# Side-chain requirements of a helical minibinder against YtcD

YtcD is a transcriptional regulator of the helix-turn-helix type. The site considered here joins a helical surface rich in arginine and lysine to a pair of strands connected by a proline-rich loop.

Target sequence: MDNIPPNAKKQKYICGIDAALDIIGGKWKAHILYALMDETLRYSQIQPALPRKITQRMLTKELRDLEKSGLVTRTVYPEIPPKVEYSLTDKGRSIMPILDQLCTWGGENITEEIEIICS

The binder has 66 residues and lays two helices across this site.

Starting sequence: SRAAREARKRQIRSDWDKFTEDAEDILAEYLGKVSSEEARRSGREAIREQIETYRREAREEIAALN

In silico complex, binder last:
Amino acid sequence: MDNIPPNAKKQKYICGIDAALDIIGGKWKAHILYALMDETLRYSQIQPALPRKITQRMLTKELRDLEKSGLVTRTVYPEIPPKVEYSLTDKGRSIMPILDQLCTWGGENITEEIEIICS
Amino acid sequence: SRAAREARKRQIRSDWDKFTEDAEDILAEYLGKVSSEEARRSGREAIREQIETYRREAREEIAALN
């Protein structure tokens, strides 16, 4: 039995859905993954491939998050000026069928439905 | 609400620190792959410009939350 983790008093339950939402959630991550699905792209190519304008700060942050989650990899080339390209990892490619199902479900459920939470 | 704006400001500042760290990692990788002084200067300049642009956008976003 391993040691009690540091700061064991902070307890957090994480299930698979919470982990998935932390990894791919937000406005931009799914769209970035779609932009990279079959192509290695430079930073300047990703920005215009997105469905709406994103600031450089936000695109950089989203790419960093995707890289740290293991979905995207960055390659730095020894050119002048420097060239940096992004592509999907195997892990990044593995989530695309799930995103496709989310996209389908979203399209089928865009009608106005009001879910009344019990009062 | 004011609490939501302050939380957003804190997130932007935290993102800035992480961005700077990641930008320096990119520069370190690049400098490990090049040897000419021209390439090294170009790499340092490119990363400096990226950090300055990020910093400017972050400060403008924070100011808009006041």

All structures and outcomes come from a model that predicts structure, and no binding has been measured. Each mutant is made from the running best, initially the starting design, and compared with it.

## 1. Y30T, A39W and S42V

Binder Tyr30 lies against target Val76, Tyr77, Pro78 and Pro82 and hydrogen-bonds to the Glu79 backbone. Binder Ala39 meets target Ile80, while Ser42 of the binder grazes the same loop. The mutant is predicted to diminish binding greatly and is set aside. It cannot be placed reliably; losing the broad tyrosine contact and crowding the loop are both plausible causes.

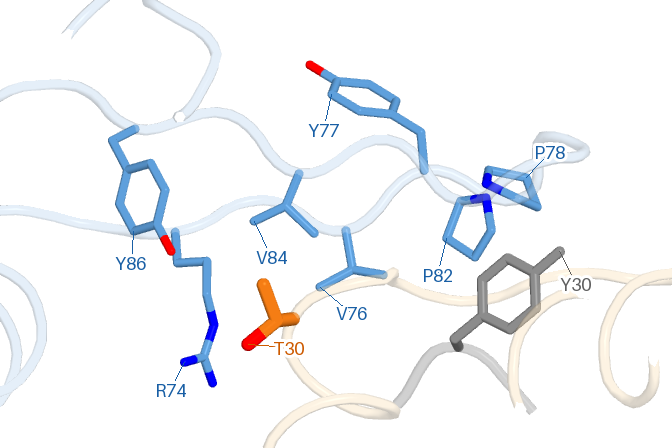
Y30T, overlaid on the earlier pose near target Val76, Pro78 and Pro82, with the old side chain gray, the new orange and target residues blue. Throughout, dashed lines are the polar contacts of just the one model drawn; the text follows the consensus of the predictions, so the two can differ.

## 2. F19A, E29T and Y54F

Binder Phe19, Glu29 and Tyr54 touch target Thr60, Val76 and Arg57, respectively. Predicted binding is improved, and all three replacements are carried forward. The new Ala19 meets target Arg57 and Thr60, the new Phe54 reaches those residues and Gln56, and threonine keeps the Val76 contact. A smaller residue 19 may let the helices settle closer, although its effect is not isolated.

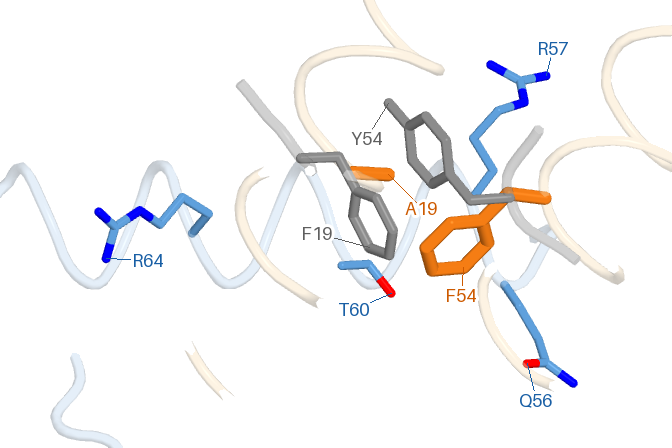
Y54F and F19A beside target Gln56, Arg57 and Thr60.

## 3. I12D, D22W and T53H

Binder Asp22 forms salt bridges with target Arg64 and Arg74, while binder Ile12 and Thr53 adjoin target Arg57 and Gln56. Predicted binding is essentially unchanged, so the running best stands. The new aspartate pairs with Arg57, histidine retains Gln56, and tryptophan contacts target Tyr43, Thr60 and Tyr86. Added packing may offset the lost salt bridges.

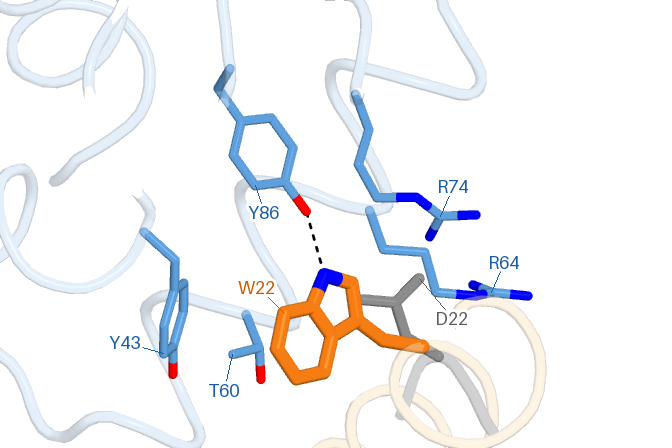
D22W among target Tyr43, Thr60, Arg64, Arg74 and Tyr86.

## 4. S42Y, F54I and E57Q

Binder Ser42 skims the target loop, binder Phe54 covers target Gln56, Arg57 and Thr60, and binder Glu57 hydrogen-bonds to the backbone of the first two. The combination is computed to be strongly unfavorable and is dropped. Tyrosine reaches target Ile80, but isoleucine makes no lasting contact and glutamine bonds only to Gln56. The binder's second helix probably loses its anchorage.

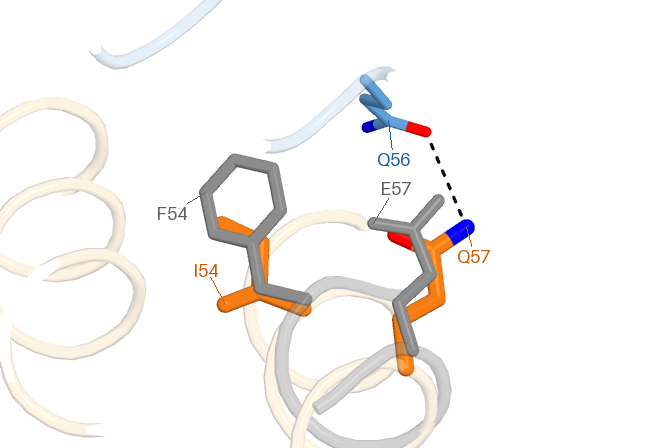
E57Q and F54I near target Gln56, with the old binder overlaid on the new pose.

## 5. D22E and F54Y

Binder Asp22 bridges target Arg64 and Arg74, and binder Phe54 rests on target Gln56, Arg57 and Thr60. This pair is predicted to boost binding substantially and gives the new running best. Glutamate keeps the Arg74 salt bridge and lies along Thr60 and Arg64, while tyrosine adds a hydrogen bond to Thr60. Either the acid's longer reach or the hydroxyl could be responsible.

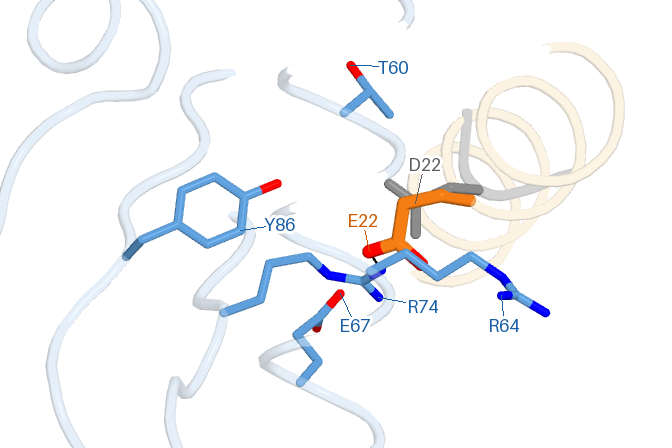
D22E among target Thr60, Arg64, Glu67 and Arg74.

## 6. A19M and E22Q

Binder Ala19 sits against target Arg57 and Thr60, and binder Glu22 pairs with target Arg74. Predicted binding is sharply reduced, and neither replacement is kept. Methionine touches the same residues as alanine, whereas glutamine retains only target Arg64. Extra bulk at position 19, lost contacts at 22, or both may account for the decline.

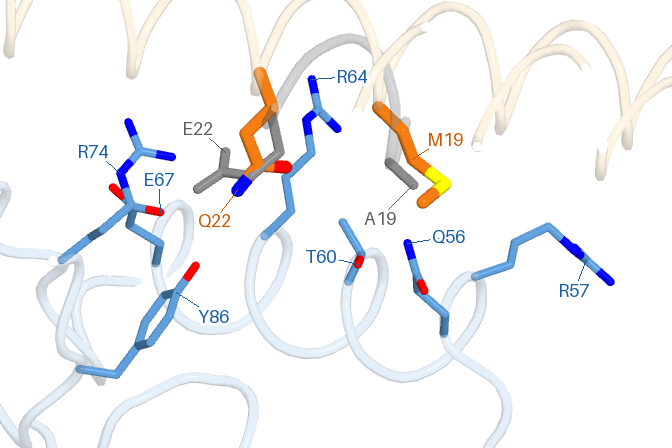
E22Q and A19M with target Arg57, Thr60, Arg64 and Arg74.

## 7. K18E and E22D

Binder Lys18 lies against the similarly charged target Lys61 and Arg64, and binder Glu22 reaches target Arg74. The mutant is expected to reduce affinity markedly and is discarded. The new Glu18 pairs with Lys61 but approaches acidic target Asp65, and aspartate bridges both arginines. Contacts lost elsewhere, including that of binder Asp15 with target Met58, may outweigh the added salt bridges.

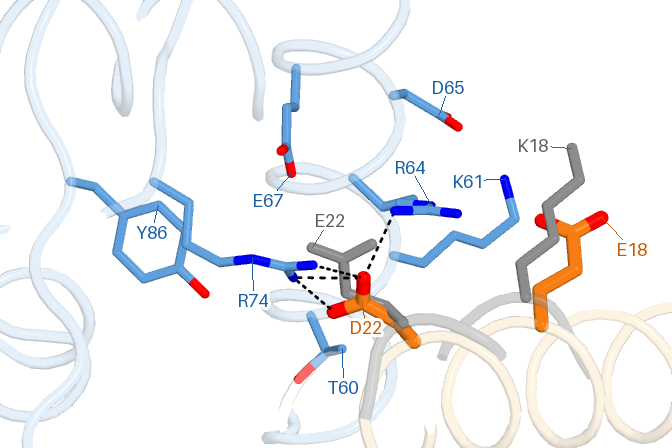
E22D and K18E with target Lys61, Arg64, Asp65 and Arg74.

## 8. W16R and Y54F

Binder Trp16 leans on target Arg57, and binder Tyr54 hydrogen-bonds to target Thr60. The replacements are computed to be favorable, and both enter the running best. Arginine still touches Arg57, phenylalanine keeps the ring's packing, and binder Ala19 gains target Lys61. These contacts do not clearly explain the gain, but the hydroxyl appears dispensable, which points tentatively to D22E in mutant 5.

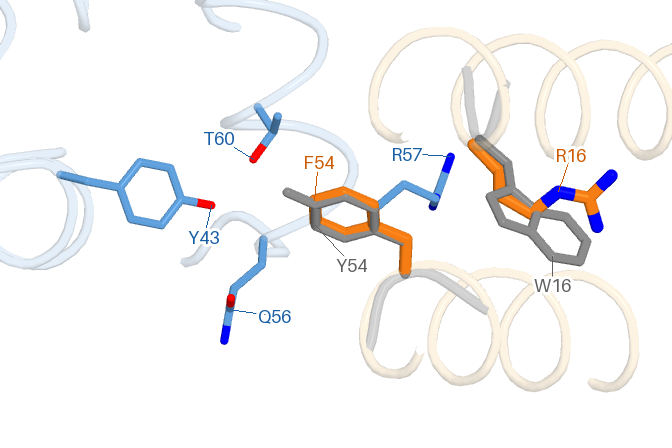
Y54F and W16R near target Gln56, Arg57 and Thr60.

## 9. K18A and A19W

Binder Lys18 contacts target Lys61 and Arg64, while binder Ala19 nestles against target Arg57, Thr60 and Lys61. A large reduction in binding is predicted, leaving the running best in place. The shortened residue 18 hardly reaches Arg64. Tryptophan adds contacts of its own, but binder Asp15 and Arg16 lose some of theirs, suggesting that the ring displaces its neighbors.

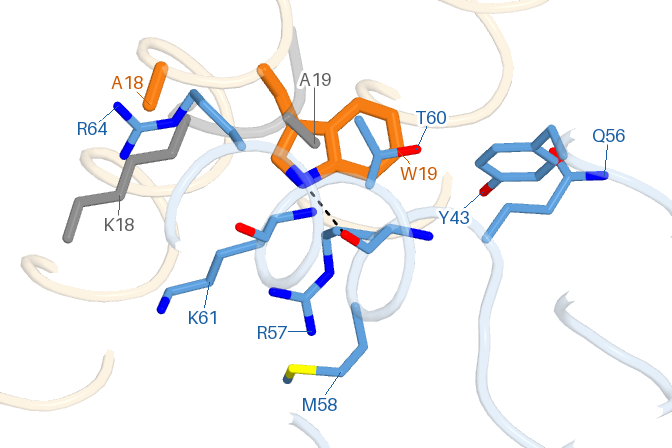
A19W and K18A against target Arg57, Thr60, Lys61 and Arg64.

## 10. R16D and I26F

Binder Arg16 and Ile26 touch target Arg57 and Arg74, respectively. Predicted binding is reduced, and the mutant is not retained. Aspartate meets Arg57 without forming a salt bridge, and phenylalanine shifts to target Val76, Pro82 and Val84. Leaving Arg74 may cost more than this nonpolar patch returns, though the cause is uncertain.

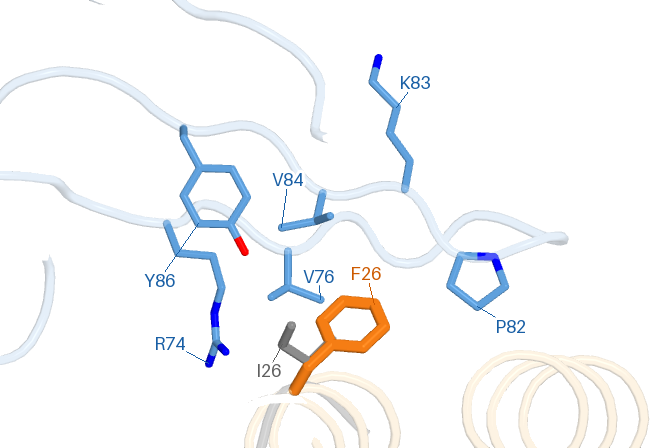
I26F among target Arg74, Val76, Pro82 and Val84.

## 11. I12Q and T53K

Binder Ile12 makes a backbone hydrogen bond with target Arg57, and binder Thr53 abuts target Gln56. The pair is computed to be highly unfavorable and is rejected. No dependable arrangement emerges, so it is only conjecture that lysine is repelled by the basic surface or that glutamine loosens the binder's own packing.

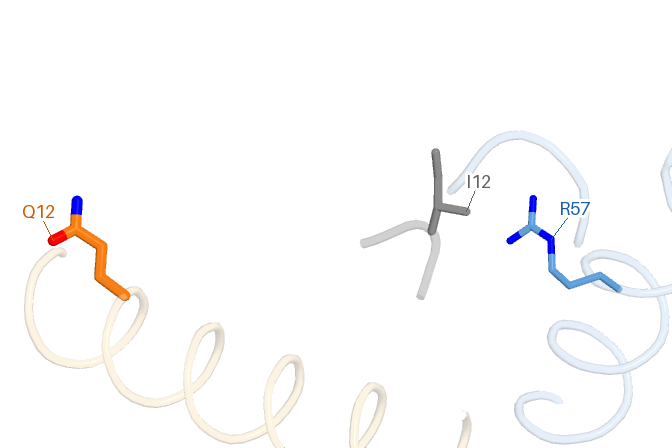
I12Q near target Arg57, with the mutant overlaid on the earlier pose.

## 12. A19Y and E38W

Binder Ala19 faces target Arg57, Thr60 and Lys61, and binder Glu38 touches target Ile80. These replacements are predicted to diminish binding severely, so the running best remains. The modelled complex is too uncertain for contacts to be read, but crowding at position 19 would agree with the methionine and tryptophan mutants.

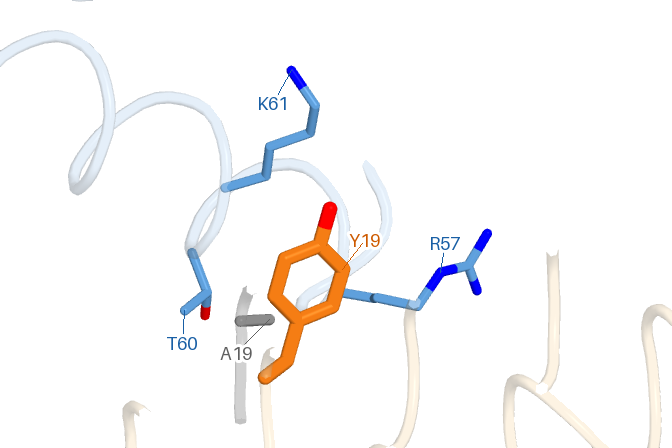
A19Y beside target Arg57, Thr60 and Lys61.

## 13. I12S and S42L

Binder Ile12 adjoins target Arg57, and binder Ser42 brushes target Ile80, Pro81 and Pro82. Expected affinity falls steeply, and both replacements are abandoned. The binder again lacks a trustworthy placement. Each enlargement of Ser42 accompanies a large loss, hinting at limited room, although none is made alone.

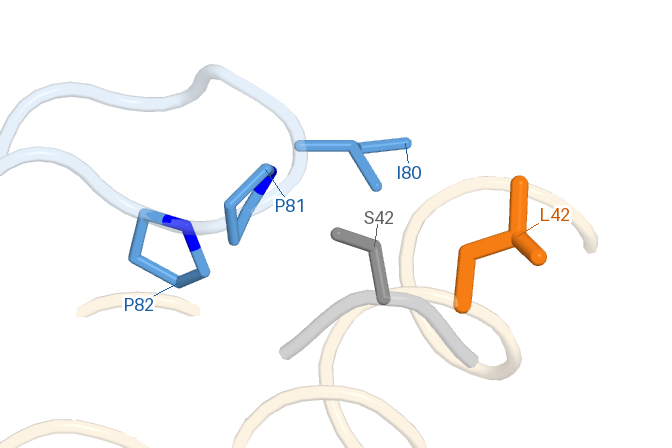
S42L beside target Ile80, Pro81 and Pro82.

## 14. D15M and E57L

Binder Asp15 forms salt bridges with target Arg57 and Lys61, and binder Glu57 holds the target backbone at Gln56 and Arg57. Predicted binding is greatly reduced, and the mutant goes no further. Its position on the target is unresolved. The likely cause is that nonpolar side chains cannot supply either kind of polar bond.

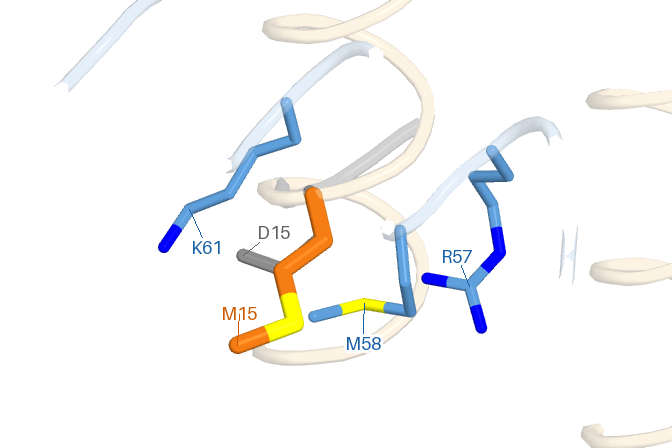
D15M, overlaid on the earlier pose, near target Arg57, Met58 and Lys61.

## 15. K18E, E22T and K33L

Binder Lys18 touches target Lys61 and Arg64, binder Glu22 pairs with target Arg74, and binder Lys33 bonds to the target Val76 backbone. Predicted binding stays about level, and the running best is kept. Glutamate meets Lys61, threonine contacts target Thr60 and Arg64, and leucine rests on Val76. An acid at 22 thus seems optional here, and K18E alone is unlikely to explain mutant 7.

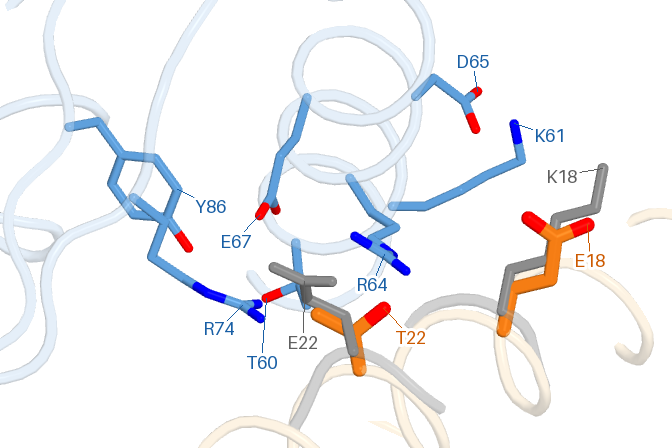
E22T and K18E with target Thr60, Lys61, Arg64 and Asp65.

## 16. E21Y and A46V

Binder Glu21 forms a salt bridge with target Arg64, and binder Ala46 touches target Pro82. The mutant is computed to be roughly neutral and is not adopted. Both positions keep their partners, with tyrosine packing perhaps compensating for the lost charge pair.

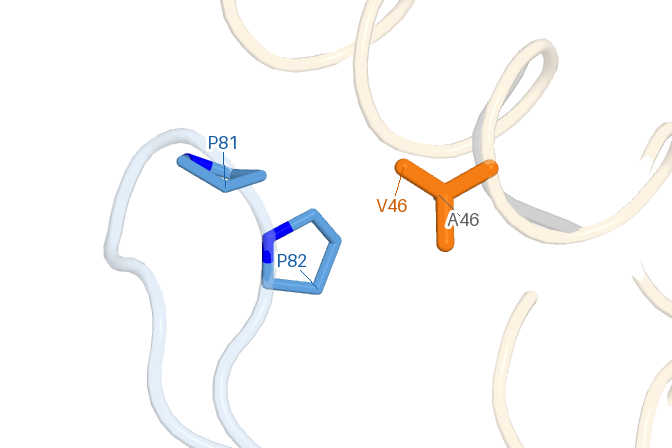
A46V next to target Pro81 and Pro82.

## What the predictions favor

The overall best is mutant 8, which carries W16R, F19A, D22E, E29T and Y54F and is predicted to bind far better than the start.

Final sequence: SRAAREARKRQIRSDRDKATEEAEDILATYLGKVSSEEARRSGREAIREQIETFRREAREEIAALN

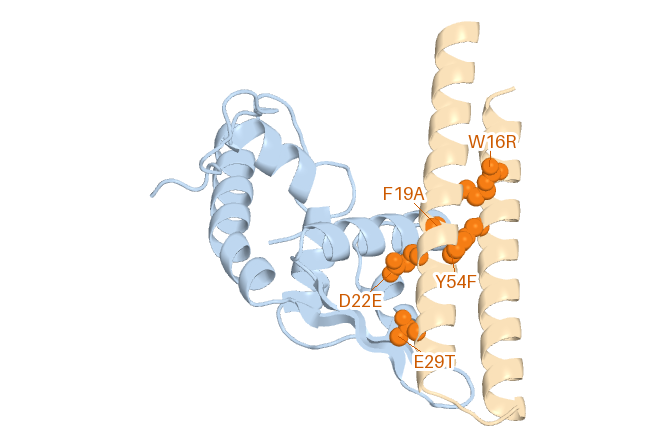
The final complex, with the target pale blue, the binder pale orange and side chains that differ from the start as orange spheres.

Against the target's basic helical surface, the predictions favor acids at binder positions 15 and 57, a small alanine at 19 and an aromatic ring at 54. Glutamate appears preferable to aspartate at binder position 22, although uncharged residues are tolerated there in some combinations. Toward the strands and loop, the favored binder keeps aliphatic Ile26, aromatic Tyr30 and small Ser42, while positions 21, 33 and 46 accept some variation.

The predictions disfavor bulk at binder positions 19 and 42, glutamine or serine in place of Ile12, and removal of the acids at 15 and 57 or the rings at 30 and 54. Because every mutant combines replacements, these assignments remain inferences. Extra salt bridges or packing do not by themselves improve predicted binding, particularly when neighboring contacts are lost in exchange.